# Substitutions in a minibinder against Streptococcus RimM

The starting design is a 91-residue helical minibinder that lays its first two helices against the 16S rRNA processing protein RimM from Streptococcus.

Target sequence: MAIIDDLMELYSNGWEASFDYNGQQCWVFPKSVNDIIVVIGEKEYQATSFGELISLEVDETTLIAIMDGLEVQYY

Starting binder: MTKQQRKRLIQIAKRRIEQEENPEEYGEWYAERAAGRTKQYVKEISKLLTSEQRKELLEKAKELEKVAEEKLYAARAELYKFILEDILLKQ

In silico complex, binder last:
Amino acid sequence: MAIIDDLMELYSNGWEASFDYNGQQCWVFPKSVNDIIVVIGEKEYQATSFGELISLEVDETTLIAIMDGLEVQYY
Amino acid sequence: MTKQQRKRLIQIAKRRIEQEENPEEYGEWYAERAAGRTKQYVKEISKLLTSEQRKELLEKAKELEKVAEEKLYAARAELYKFILEDILLKQ
């Protein structure tokens, strides 16, 4: 819930997100409304819409599930 | 500021300098949001600075409000260089 609100703010403002997951650096970069890059450690993903971003699957979980409970910084 | 936070902020500052110096390499949607991104970056790093560093940074960032539109990309690049060279790398 809070993560989706934070991602909507990121998407609207063109900010980027930074967080650590299992000791790996992770990023969310909205390069455009149709090109959001997500990096989870060594793996890179692309979402082509906000809807795809909040539903994005990462391995056996989702981006939202990964970010939930983490300390995420927005820039 | 933790070592990890500092490393992250350095990476971002370097990217922002490149972006502000080469705005034509990015789409209009992204470029139009450069001012907002700069404000957000300054806001977040200010939470991690000494009172002296914060005061100087906020003063420099406020000067952007008086910069003519055609000079804003260069001015933001200079702000990120100040942050990188005088705040982040000096520690």

Binder helix 1 covers the target's strand residues Glu16, Ser18, Trp27 and Phe29. Helix 2 reaches the target's loop at Gly14 and Trp15 and its stretch from Pro30 to Val33. Both helices meet the target's Tyr75.

Every structure and binding outcome here is computed, not measured. Each round modifies the template, meaning the best design so far, and is compared with it.

## Round 1: p.Gln11Glu + p.Trp29Phe + p.Gln40Ile + p.Arg54Leu

Predicted affinity comes out far behind the template's, and the variant cannot be placed reliably. In the template, Trp29 spans the target's Gly14 and Pro30 to Val33, while Gln40 hydrogen-bonds to the backbone of target Tyr74. Phenylalanine covers less surface and isoleucine cannot make that bond, so both are suspects, though neither is isolated.

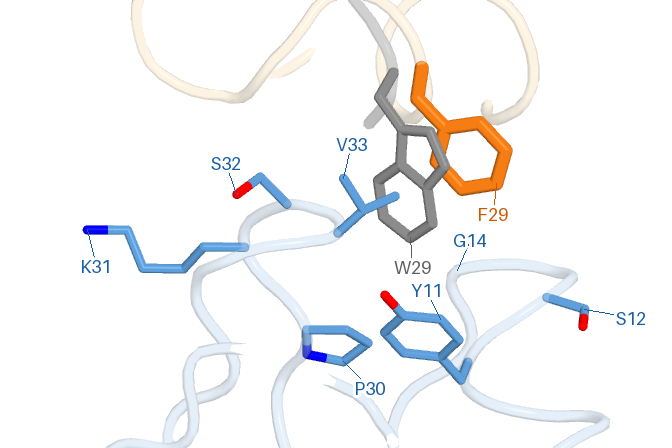
Binder p.Trp29Phe near target Gly14 and Pro30 to Val33, with the old side chain gray, the new one orange and target residues blue. In every panel, a dashed line is a polar contact in that particular model; the text counts only contacts that most of the models share.

## Round 2: p.Lys7Glu + p.Arg8Gln

This variant will presumably bind about as well as the template, which stays. On helix 1, Gln8 keeps arginine's hydrogen bond to target Ser18 but loses the salt bridge to target Asp20, suggesting that the bridge is dispensable. Position 7 gives up only a marginal contact.

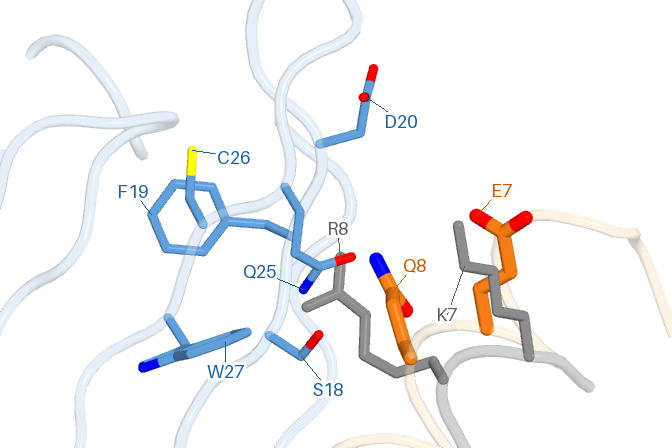
Binder p.Arg8Gln and p.Lys7Glu near target Ser18, Asp20, Gln25 and Trp27.

## Round 3: p.Gln4Lys + p.Arg33Lys + p.Glu44Lys + p.Ala61Val

The combination is predicted to be highly unfavorable for binding, with no dependable pose. The template's Gln4 hydrogen-bonds to target Asp20, Arg33 to the backbone of target Ser12, and Glu44 rests on target Tyr75. Lysine may reproduce these interactions poorly, but the blame cannot be divided.

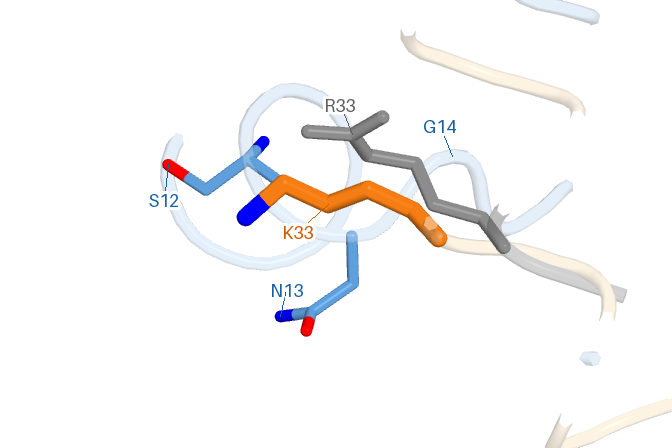
Binder p.Arg33Lys near target Ser12, Asn13 and Gly14.

## Round 4: p.Tyr30Phe + p.Arg37Phe

Affinity is estimated to be far lower than the template's, and the binding mode is uncertain. Binder Tyr30, which touches target Lys31, loses only a hydroxyl. Replacing Arg37 is more drastic: a rigid ring may fit poorly where its flexible chain lies along target Gly14 and Trp15.

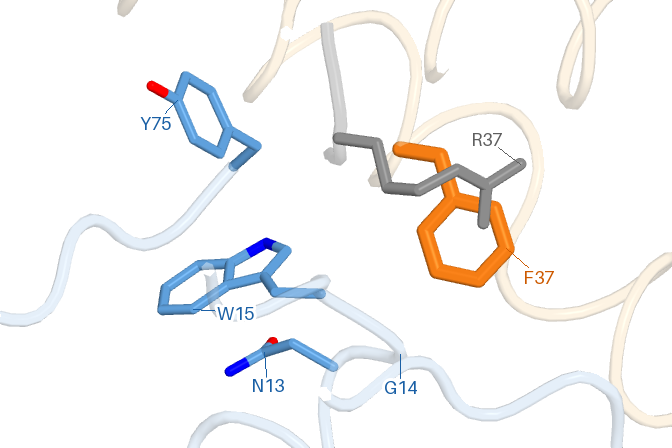
Binder p.Arg37Phe near target Asn13, Gly14 and Trp15.

## Round 5: p.Gln11Glu + p.Glu18Asp

This pair seems not to matter for predicted binding and is not kept. Binder Glu11 lies against target Trp27 just as the similarly shaped glutamine does, and binder position 18 has no stable contact. That makes p.Gln11Glu an unlikely sole cause of the loss in round 1.

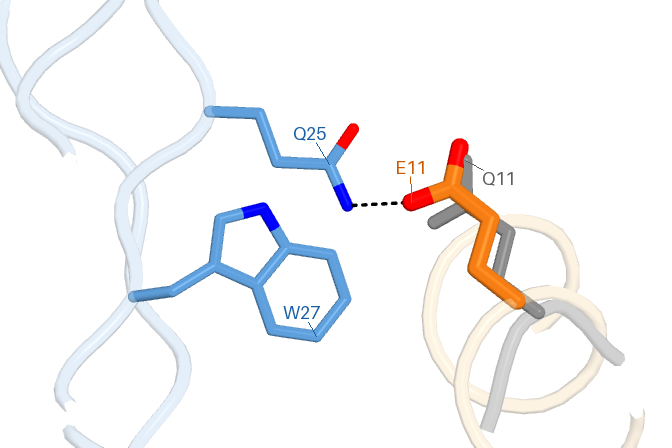
Binder p.Gln11Glu near target Gln25 and Trp27.

## Round 6: p.Gln4Met + p.Arg8Lys + p.Gly36Leu + p.Arg37Ile

Modelled affinity falls far behind the template's, leaving no trustworthy complex to inspect. Methionine cannot make Gln4's hydrogen bond, and leucine adds bulk where Gly36 grazes target Trp15. Binder Arg37 is replaced again too, and any of these could contribute.

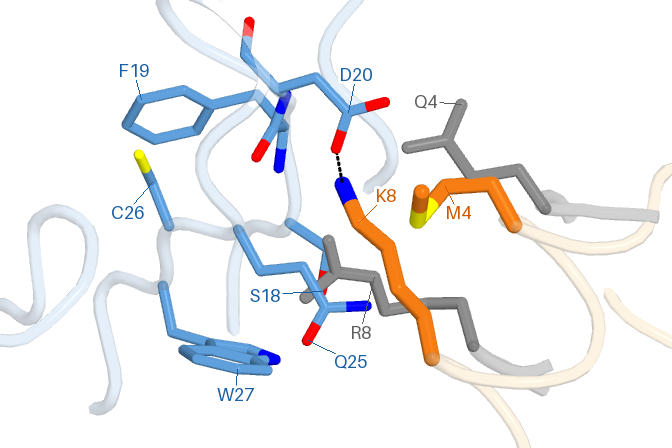
Binder p.Arg8Lys and p.Gln4Met near target Ser18, Asp20 and Trp27.

## Round 7: p.Arg8Trp + p.Trp29Thr + p.Gly36Pro + p.Tyr41Trp

Much weaker binding is expected, and no convincing pose emerges. Threonine removes the broad ring of binder Trp29, and proline probably disrupts helix 2. The new tryptophans may also crowd the target's Trp27 and Tyr75, which Arg8 and Tyr41 respectively touch in the template.

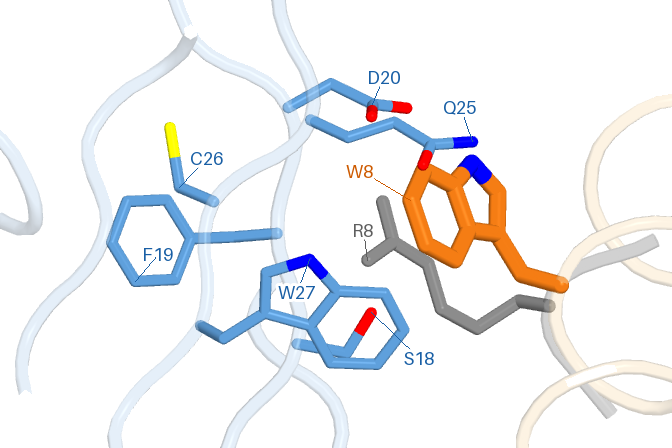
Binder p.Arg8Trp, with the variant laid onto the earlier design's pose, near target Ser18, Asp20 and Trp27.

## Round 8: p.Arg16Glu + p.Glu44Met

The pair is computed to be strongly unfavorable. Binder Arg16 makes a salt bridge with target Glu16 and a hydrogen bond to the backbone of target Tyr75, and glutamate loses both. Binder Met44 still touches that tyrosine and adds target Gln73. Charge reversal beside an acidic residue is therefore the likelier problem.

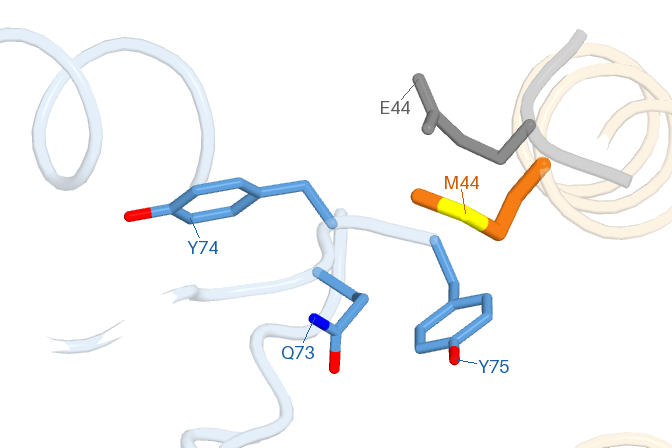
Binder p.Glu44Met near target Gln73, Tyr74 and Tyr75.

## Round 9: p.Arg8Val + p.Tyr30Phe

Estimated affinity is higher, and this becomes the template. Binder Val8 gives up arginine's polar contacts but keeps a nonpolar one with target Trp27. Phe30 adds target Pro30 to its contact with target Lys31, and binder Gln4 switches from target Asp20 to Gln25. Either substitution could supply the gain, but tolerance of Phe30 points to p.Arg37Phe as the trouble in round 4.

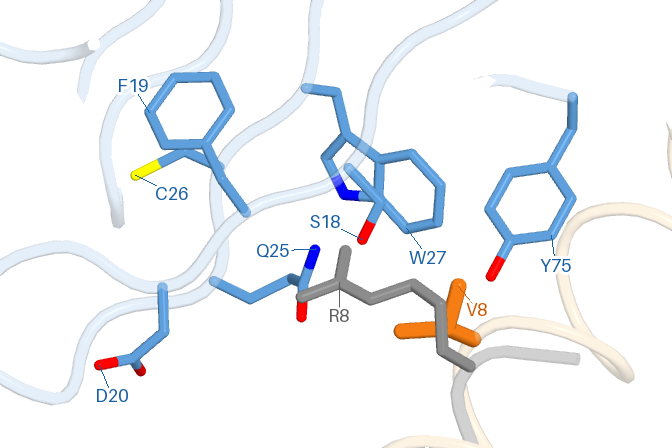
Binder p.Arg8Val near target Ser18, Asp20, Trp27 and Tyr75.

## Round 10: p.Val8Gln + p.Glu44Gln

These seem to help predicted binding, and both are carried forward. Binder Gln8 touches target Ser18 instead of Trp27. On helix 2, Gln44 stays against target Tyr75 and adds a hydrogen bond to the backbone of target Tyr74. Its amide can donate to a carbonyl, as glutamate cannot, which plausibly contributes.

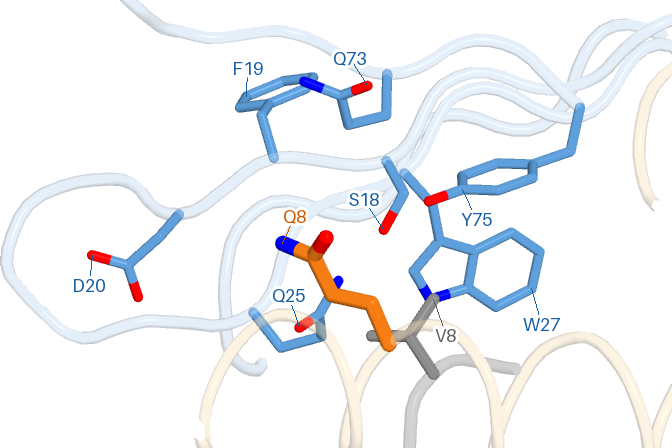
Binder p.Val8Gln near target Ser18, Trp27 and Tyr75.

## Round 11: p.Gln8Val + p.Glu59Lys

Predicted affinity comes out even, so the template stays. Binder Val8 leaves target Ser18 for Trp27 and Tyr75, while position 59 on helix 3 has no lasting contact. Valine and glutamine look interchangeable here, which suggests Gln44 drove the previous gain.

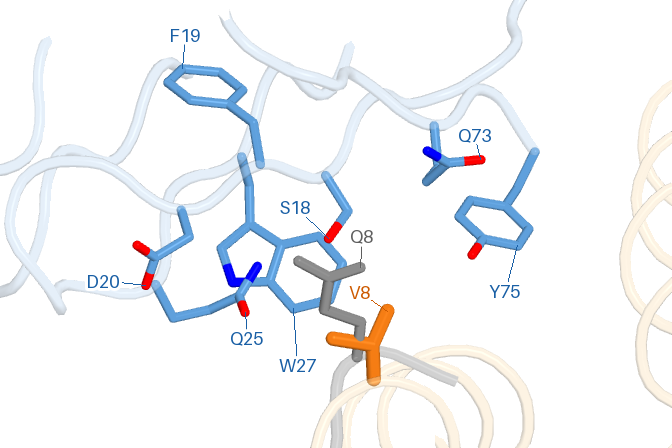
Binder p.Gln8Val near target Ser18, Trp27 and Tyr75.

## Round 12: p.Lys14Glu + p.Arg33Asp + p.Gln40Lys + p.Gln44Ala

This variant will presumably bind far more weakly, and its position on the target is unresolved. In the template, Arg33 bonds to the backbone of target Ser12, and both glutamines to that of target Tyr74. Replacing all three together probably strips helix 2 of its polar anchors.

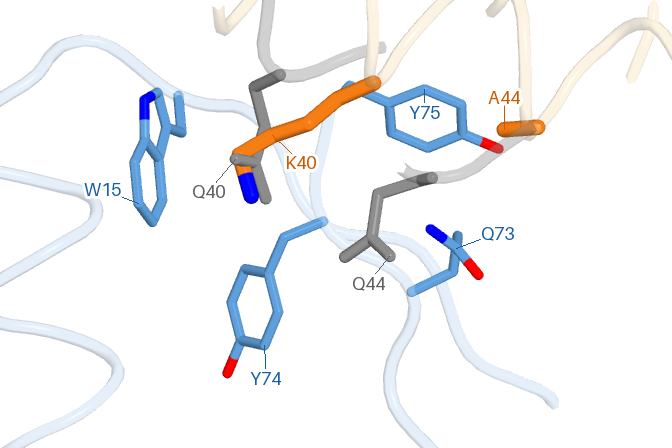
Binder p.Gln40Lys and p.Gln44Ala near target Trp15, Tyr74 and Tyr75.

## Round 13: p.Gln8Val + p.Lys14Glu + p.Ala31Val + p.Glu59Lys

The set is predicted to be favorable and becomes the template. Binder Val8 again meets target Trp27 and Tyr75, and binder Gln11 and Ile12 return to that tryptophan. All this also happens in round 11 without a gain. The additions are p.Lys14Glu and p.Ala31Val, neither in steady contact with the target, so the contacts do not explain the improvement.

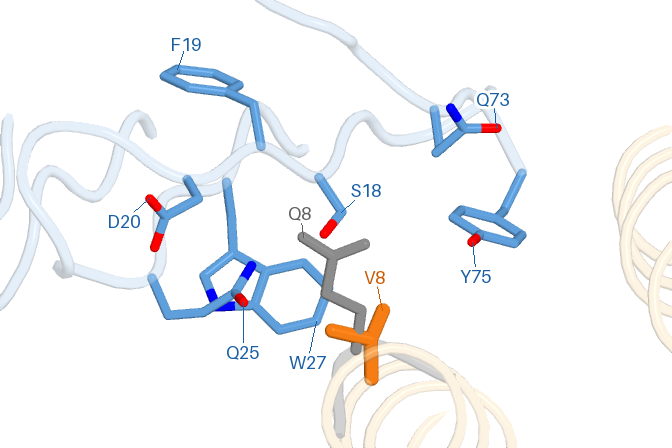
Binder p.Gln8Val near target Ser18, Trp27 and Tyr75.

## Round 14: p.Phe30Leu + p.Tyr41Pro

Affinity is estimated to be far below the template's. Binder Leu30 loses phenylalanine's contacts with target Phe29 and Lys31. Pro41 touches target Tyr75, which tyrosine only grazes in this template, but Gln44 loses its backbone hydrogen bond. The missing ring, a proline-distorted helix 2, or both could be responsible.

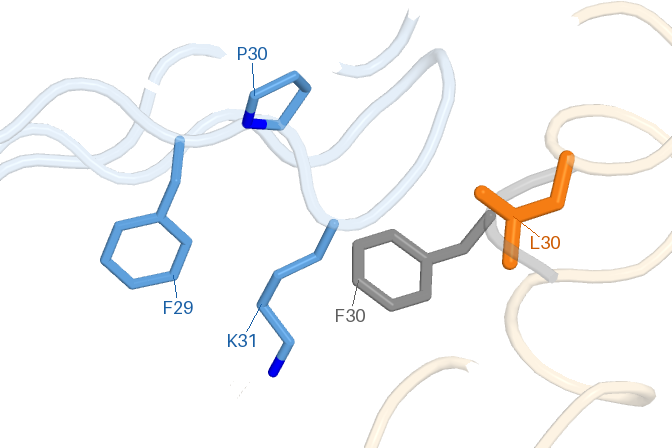
Binder p.Phe30Leu near target Phe29, Pro30 and Lys31.

## Round 15: p.Val8Gln + p.Gln40Trp

This pair seems to hurt modelled binding badly. Binder Gln8 shifts to target Ser18, an arrangement tolerated earlier, so suspicion falls on Trp40. It retains the hydrogen bond to target Tyr74, but binder Arg37 and Gln44 lose theirs to the backbone of target Gly14 and Tyr74. The bulky ring may displace its neighbors.

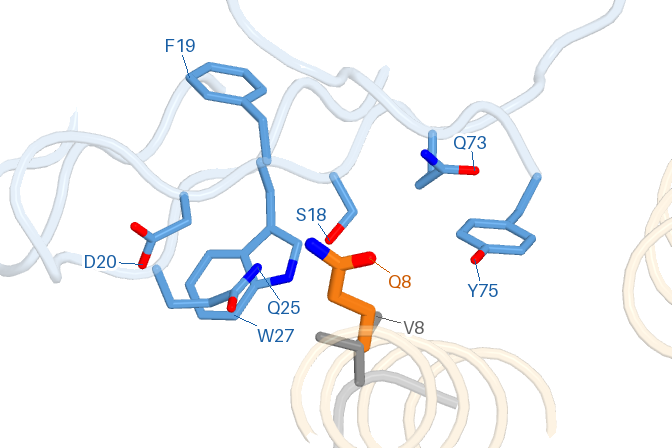
Binder p.Val8Gln near target Ser18, Trp27 and Tyr75.

## Round 16: p.Gln4Ala + p.Trp29Thr

Computed affinity comes out far behind the template's. Binder Ala4 loses the hydrogen bond to target Gln25, and Thr29 merely brushes target Val33, where tryptophan covers a broad patch. That lost surface is probably the larger cost, although the two are not separated.

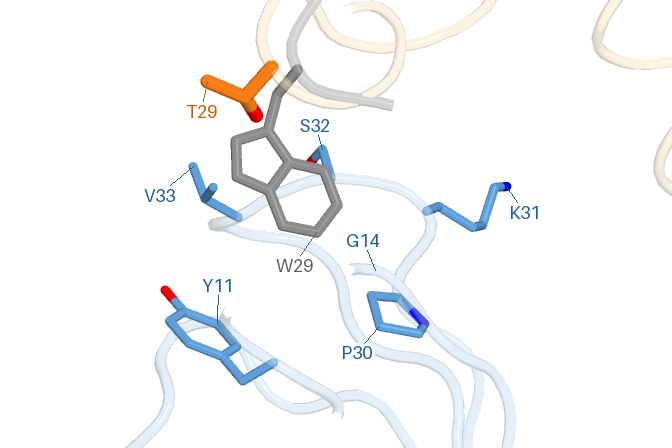
Binder p.Trp29Thr near target Gly14 and Pro30 to Val33.

## What this target wants from a binder

The best design is that of round 13, carrying p.Arg8Val + p.Lys14Glu + p.Tyr30Phe + p.Ala31Val + p.Glu44Gln + p.Glu59Lys. It is predicted to bind far better than the start, with a confidently modelled interface.

Final binder: MTKQQRKVLIQIAERRIEQEENPEEYGEWFVERAAGRTKQYVKQISKLLTSEQRKELLKKAKELEKVAEEKLYAARAELYKFILEDILLKQ

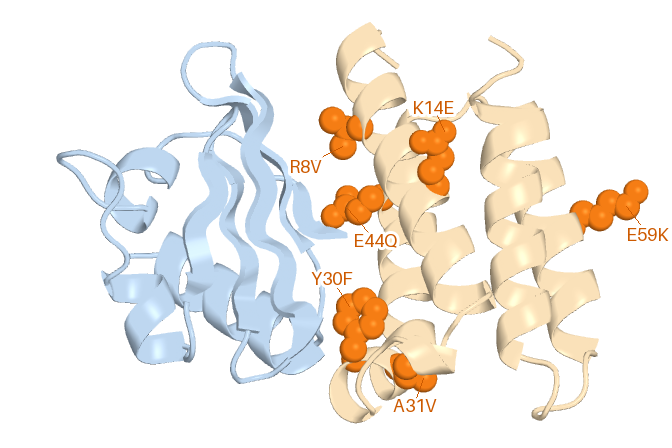
The whole final complex, with the target pale blue, the binder pale orange and side chains that differ from the start as orange spheres.

On binder helix 1, the predictions favor keeping Arg15 and Arg16 beside target Glu16, and Gln4 as a hydrogen-bonding partner. Nonpolar Leu9 and Ile12 cover target Tyr75, though neither is varied. Position 8 accepts valine or glutamine and needs no salt bridge.

On helix 2, they favor a large aromatic at 29 and an aromatic at 30, facing the target's Phe29 to Val33. Arg33, Arg37, Gln40 and Gln44 supply hydrogen bonds to the target's backbone at Ser12, Gly14 and Tyr74.

Avoid shrinking binder Trp29, making position 16 acidic, placing hydrophobic bulk at 37 or 40, or putting proline in helix 2. These warnings are inferences, since every variant changes several residues at once.